# Tuning a minibinder against a DUF4174 protein

The starting design is a 77-residue minibinder that lays its third strand against a DUF4174 domain-containing protein from Cytophagales. All structures and verdicts here come from computation, not from measured binding.

Target sequence: MESVGNQTKSLKAILDEKKDQRRVLLIYGRDDAQHFTIDQQESLNEFRDQLEERDTDVIVLIASTVTEPDRWYLMHSDFKLNPAEDFVGWLVGKDGTVKTSFTSPMAPQELFRIIDDMPMRQQEK

Starting binder sequence: MSLLEIFKRYLSRKYGRRAEAVEITSKPIRHKGSEKVQIHIDALDEGGELPSDGYVMNKRQLARQVRKALRRERRRQ

Computed backbone of the complex, before any changes:
Amino acid sequence: MESVGNQTKSLKAILDEKKDQRRVLLIYGRDDAQHFTIDQQESLNEFRDQLEERDTDVIVLIASTVTEPDRWYLMHSDFKLNPAEDFVGWLVGKDGTVKTSFTSPMAPQELFRIIDDMPMRQQEK
Amino acid sequence: MSLLEIFKRYLSRKYGRRAEAVEITSKPIRHKGSEKVQIHIDALDEGGELPSDGYVMNKRQLARQVRKALRRERRRQ
């Protein structure tokens, strides 16, 4: 039996497991520009129940902690990461597709408006 | 027990329902001219590390989050 817990689960695998179950707010920030990720995190504090009501997980990535395979995946997939950006956020629907992206922190109310317009969200109501 | 420790224990229980192991770490930071705490949530399952989440909040926000957490825990019981 091979050692368990020595492997880091890839970002793609993490997102694939969430398909049909969870939406994902994926946040990426450069180490020297972390004030954007901090701003986004702080803005979400008072909206955690509303995120949960919409089955939305938050994932925060700091550029230095992103593995080389995960960075490649973000750059060469529908995420289309430009690693020179200080901050990028993506909203991933339950179908696993990127619904929107943004390069500055998004107000939670706008995030919820985008989610609430999704066809799958309207069926959940 | 400090408010921070209370909140970290709450997060450990919340995320521990879906993970094999959870590590909650925190550090003080200064952001926009005020003292805040940054909390990192790291979790593991059989396949490895799960997605990270976190909080950034000042003392008042922390107190509010603790009150909400304690209310939720009472409702579960």

Binder S52 pairs backbone to backbone with target V60, while binder I29, H31 and V56 gather around target I38. The binder's second helix forms salt bridges with target E46 and D49. Every mutation below is in the binder.

## Step 1

What follows from E49L and P51N? Loop residue E49 grazes target Q7, T8 and K9, and P51, in the third strand, rests against target I14 and I59.

The pair is predicted to stabilize the complex greatly, giving a new working design. L49 brushes target N6 and I14, N51 lies against target D57, and binder L50 gains a backbone hydrogen bond to target K18. Removing proline may help the strand settle, though neither mutation is tested alone.

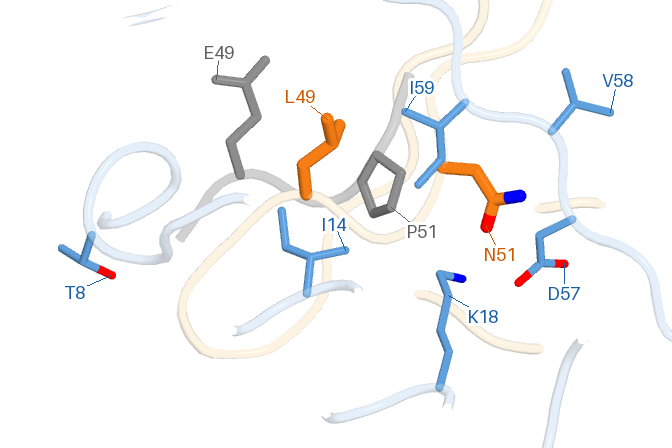
P51N and E49L near target I14, K18, D57 and I59, with old side chains gray, new ones orange and target residues blue. These views use one predicted model apiece and draw its polar contacts as dashes; the description keeps to bonds found in a majority of the models.

## Step 2

How do L44M and V56E fare? In the second strand, L44 skims target N6. In the third, V56 nestles against target I38 and E42, its backbone bonding to target N45.

They are predicted to destabilize the complex and are dropped. M44 finds no lasting partner, while E56 keeps valine's contacts. A carboxylate beside greasy target I38 and acidic E42 is a plausible cost.

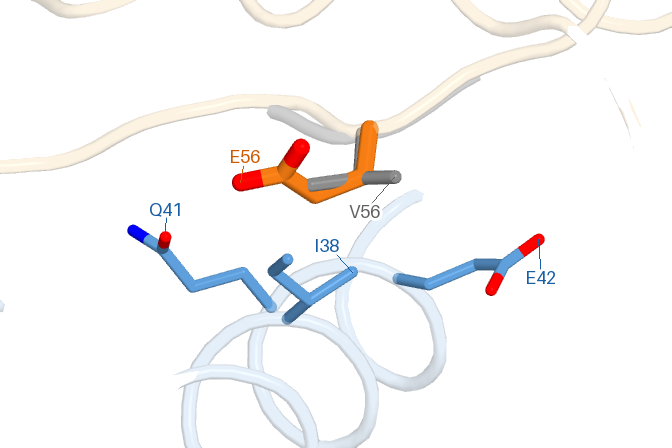
V56E beside target I38, Q41 and E42.

## Step 3

What about L49P with K68V? L49 lightly touches target N6 and I14, and K68, on the second helix, forms a salt bridge with target E46.

Destabilization is predicted, so the working design stands. Neither new residue holds a contact, and binder L50 loses its bond to target K18. The missing charge pair or a proline-stiffened loop could be responsible.

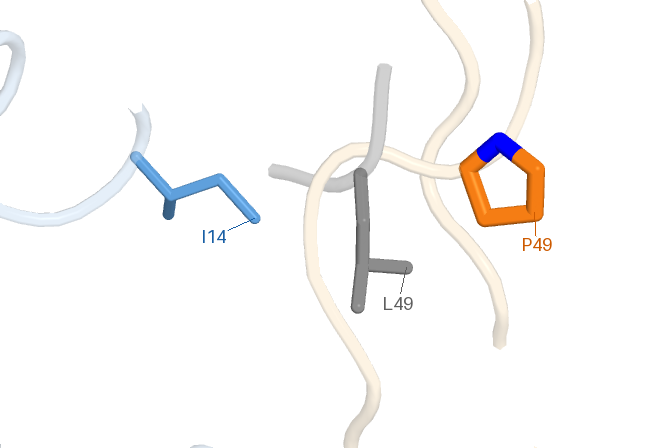
L49P near target I14.

## Step 4

Where do D45Y and V56D lead? Loop residue D45 sits near the like-charged target E17, and V56 touches target I38, E42 and N45.

This variant is predicted to destabilize the complex severely and is discarded. No reliable binding arrangement emerges. Both acids tried at position 56 accompany losses, suggesting a nonpolar preference, although the bulky tyrosine may contribute.

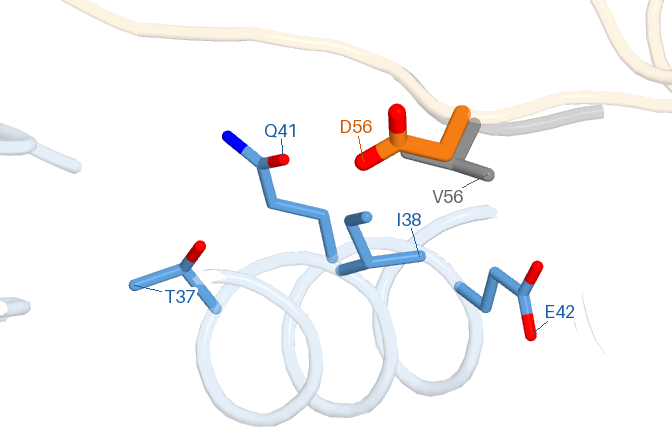
V56D among target T37, I38, Q41 and E42.

## Step 5

What do G54A, M57A and R72E do together? In the third strand, G54 bonds through its backbone to target R48, and M57 grazes target N45. Helix residue R72 pairs with target D49.

Predicted stability is essentially unchanged, and the mutations are not kept. A54 retains the backbone bond and meets target Q41, A57 still grazes target N45, and binder Q61 gains a hydrogen bond to target E42. E72 now faces a like charge, so either its salt bridge is dispensable or the gains offset it.

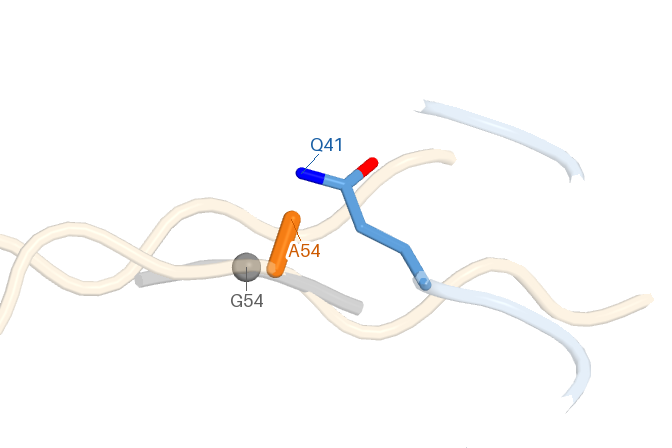
G54A next to target Q41.

## Step 6

How does the complex respond to K32I and R72K? Loop residue K32 forms a salt bridge with target D39, as R72 does with target D49.

A large destabilization is predicted, and both are set aside. The binder's placement becomes uncertain. Isoleucine cannot pair with an aspartate, which may matter, but its effect cannot be separated from that of R72K.

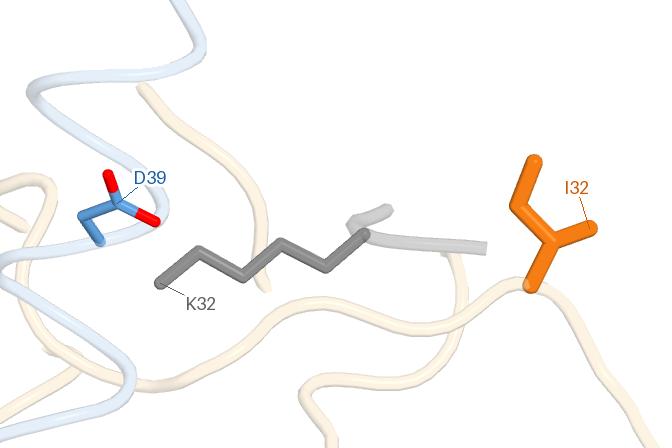
K32I by target D39, overlaid on the working design's pose.

## Step 7

What comes of K32R, L50I and S52K? K32 pairs with target D39, and the backbone of L50 bonds to target K18. S52 lies against target I59 and hydrogen-bonds to V60.

The trio is predicted to destabilize the complex heavily and is not retained. Without a trustworthy pose, contacts cannot show which mutation is responsible.

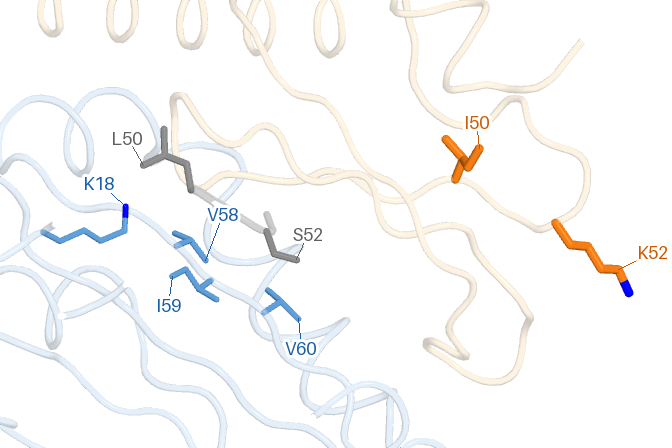
S52K and L50I near target K18, I59 and V60, overlaid on the working design's pose.

## Step 8

And if S52K comes with E46K and Q61A? S52 adjoins target I59 and V60, loop residue E46 has no regular partner, and helix residue Q61 skims target E42 and N45.

The prediction is a sharp destabilization, leaving the working design in place. No dependable pose appears. S52K is shared with the previous step, but two companion mutations each time prevent a verdict on it.

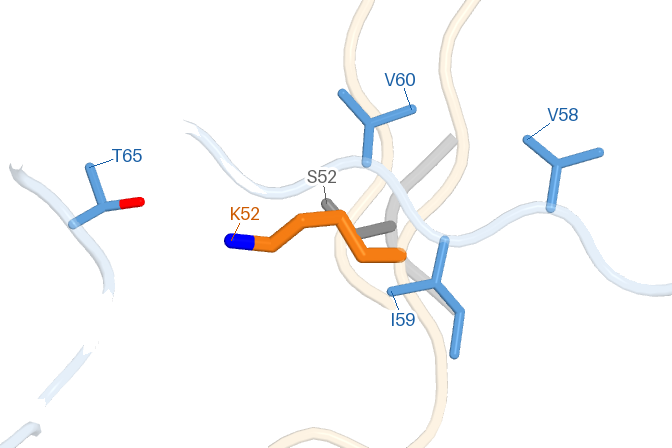
S52K beside target V58, I59, V60 and T65.

## Step 9

What is the effect of Y55H with R72K? Y55, in the third strand, leans on target N45 and R48, while R72 pairs with target D49.

They are predicted to destabilize the complex markedly and are dropped. K72 keeps the salt bridge, but H55 reaches only target R48. Binder L50 also loses target K18, and binder S52 loses target I59. The smaller ring may support the strand less well.

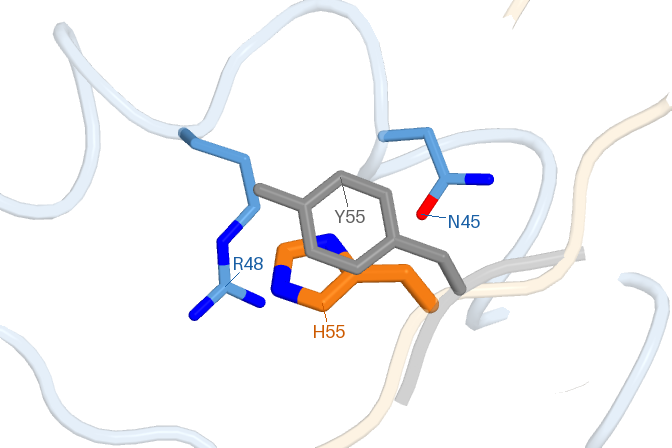
Y55H with target N45 and R48.

## Step 10

How do R13K, G47D and S52K play out? R13, on the first helix, has no steady partner. The backbone of loop residue G47 bonds to target T8, and S52 contacts target I59 and V60.

The combination is predicted to stabilize the complex and becomes the working design. K13 stays out of contact, D47 approaches the like-charged target E17, and K52 keeps only the backbone pairing with target V60. Binder L49 now rests on target I14 and bonds through its backbone to K9, so a reseated loop may explain the gain. Lysine at 52 is evidently acceptable in some contexts.

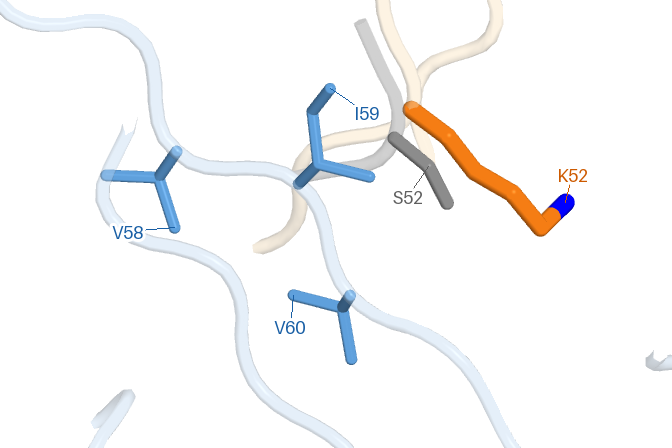
S52K alongside target V58, I59 and V60.

## Step 11

What happens with L44S, L50N and N51M? L44 now has no stable contact, L50 bonds to target K18, and N51 lies against target D57.

Predicted to destabilize the complex, these go no further. S44 stays unengaged, and N50 and M51 keep their predecessors' partners. Binder D47 gains a backbone pairing with target K9 as binder L49 loses its bond there. The contacts offer no clear explanation, though replacing two leucines with polar residues might loosen the binder's fold.

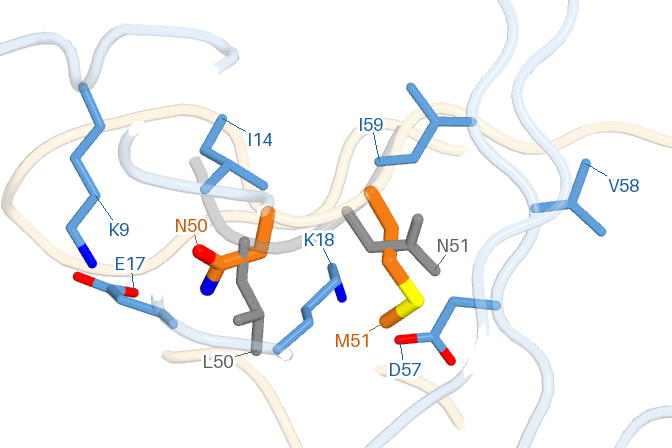
N51M and L50N near target I14, K18, D57 and I59.

## Step 12

What do E23K, D47E and G48A bring? First-strand residue E23 has no lasting partner. In the loop, D47 sits near target E17 and G48 brushes target K9.

A major destabilization is predicted, and the working design stays. No credible pose results. The loop may need glycine's flexibility at 48, but that is not isolated.

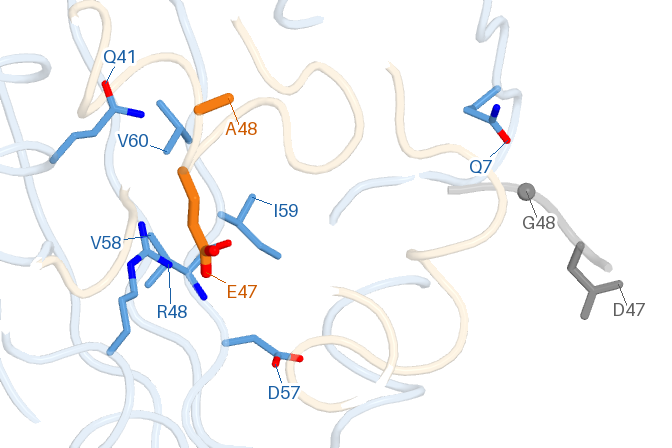
D47E and G48A with target Q7, R48, D57 and V60, overlaid on the working design's pose.

## Step 13

How does H40D combine with R72K? Second-strand residue H40 makes no steady target contact, and R72 pairs with target D49.

The pair is predicted to destabilize the complex strongly and is discarded. The pose is unresolved. R72K has now accompanied three large losses, yet glutamate there was tolerated in step 5, so charge alone is no explanation. An aspartate might instead disturb the binder's sheet.

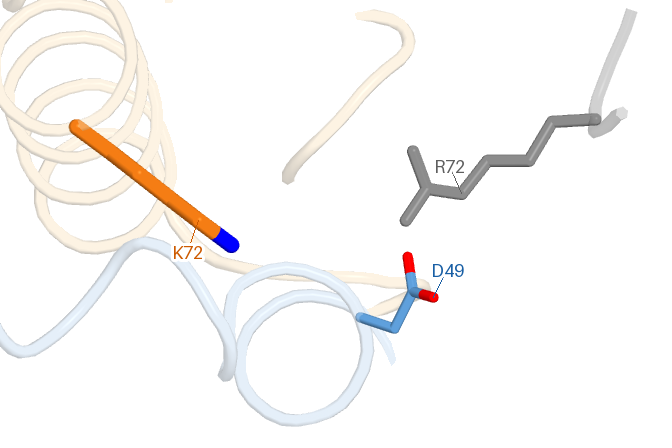
R72K near target D49, overlaid on the working design's pose.

## Step 14

What do K32R and L50I do as a pair? K32 forms its salt bridge with target D39, and L50 its backbone bond to target K18.

The complex is predicted to be about as stable as before, so the working design is retained. R32 and I50 preserve both contacts, as suits conservative swaps. With K52 already present, this variant includes all of step 7's mutations, suggesting that R13K or G47D helps accommodate them.

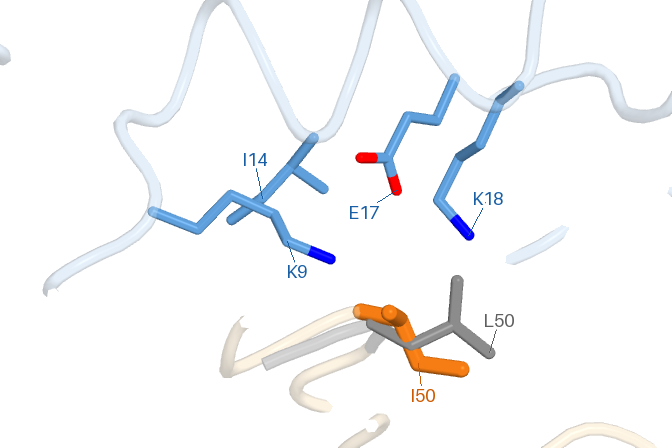
L50I among target K9, I14, E17 and K18.

## Step 15

Where do R18N, D47Q and M57S leave the design? Loop residue R18 forms a salt bridge with target D57, close to the positive target K18 and R22. D47 neighbors target E17, and M57 grazes target E42 and N45.

They are predicted to destabilize the complex drastically and are not kept. No convincing placement remains. Losing arginine's salt bridge, or reshaping the loop at 47, may outweigh any relief from like charges.

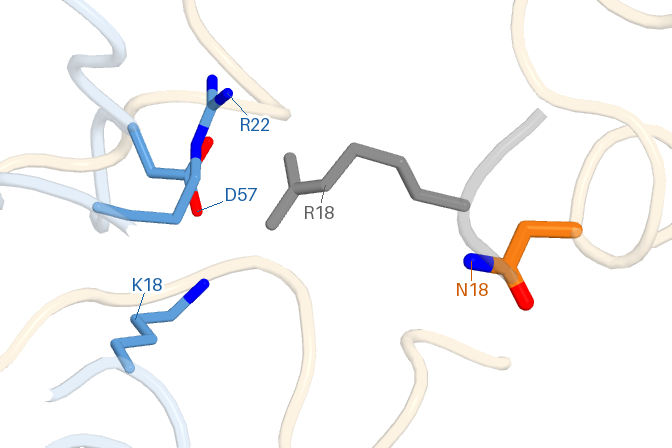
R18N near target K18, R22 and D57, overlaid on the working design's pose.

## Step 16

What results from G48V, L50V and Q61E? G48 skims target K9, L50 bonds to target K18, and Q61 lightly touches target E42 and N45.

The predicted destabilization is large, so these too are dropped. The binder has no well-defined pose. Valine may strain the loop at 48, echoing step 12, or E61 may repel target E42.

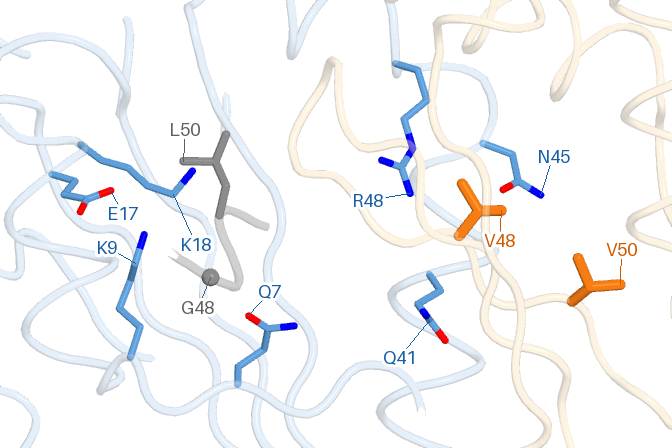
L50V and G48V with target K9, E17, K18 and N45, overlaid on the working design's pose.

## What this target wants

The best design comes from step 10 and carries R13K, G47D, E49L, P51N and S52K. It is predicted to form a far more stable complex than the starting binder, with a confidently modelled interface.

Final binder sequence: MSLLEIFKRYLSKKYGRRAEAVEITSKPIRHKGSEKVQIHIDALDEDGLLNKDGYVMNKRQLARQVRKALRRERRRQ

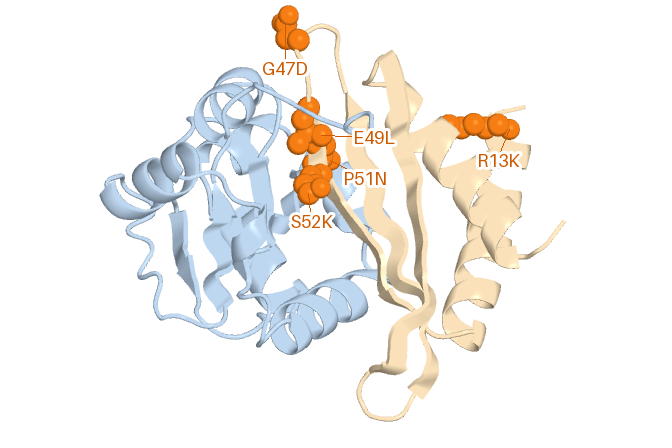
The whole final complex, with the target pale blue, the binder pale orange and side chains that differ from the start as orange spheres.

The predictions favor a binder strand whose backbone bonds to target K18, V60, R48 and N45, from positions 50, 52, 54 and 56 respectively. Around it, they favor leucine at 49 against target I14, asparagine over proline at 51, leucine or isoleucine at 50, tyrosine at 55 against target R48, and valine at 56 joining binder I29 and H31 around target I38.

The modelled interface also meets the target's acids with positive side chains: binder 18 with target D57, 32 (lysine or arginine) with D39, 36 with E42, 64 and 68 with E46, and, perhaps less critically, 72 with D49. Binder D53 supplies the opposite charge for target R48.

The predictions argue against acids at binder position 56, proline at 49, replacing glycine at 48, and removing the positive charge at 18, 32 or 68. R72K also appears only in losing variants. Because mutations always came in groups, each preference remains an inference.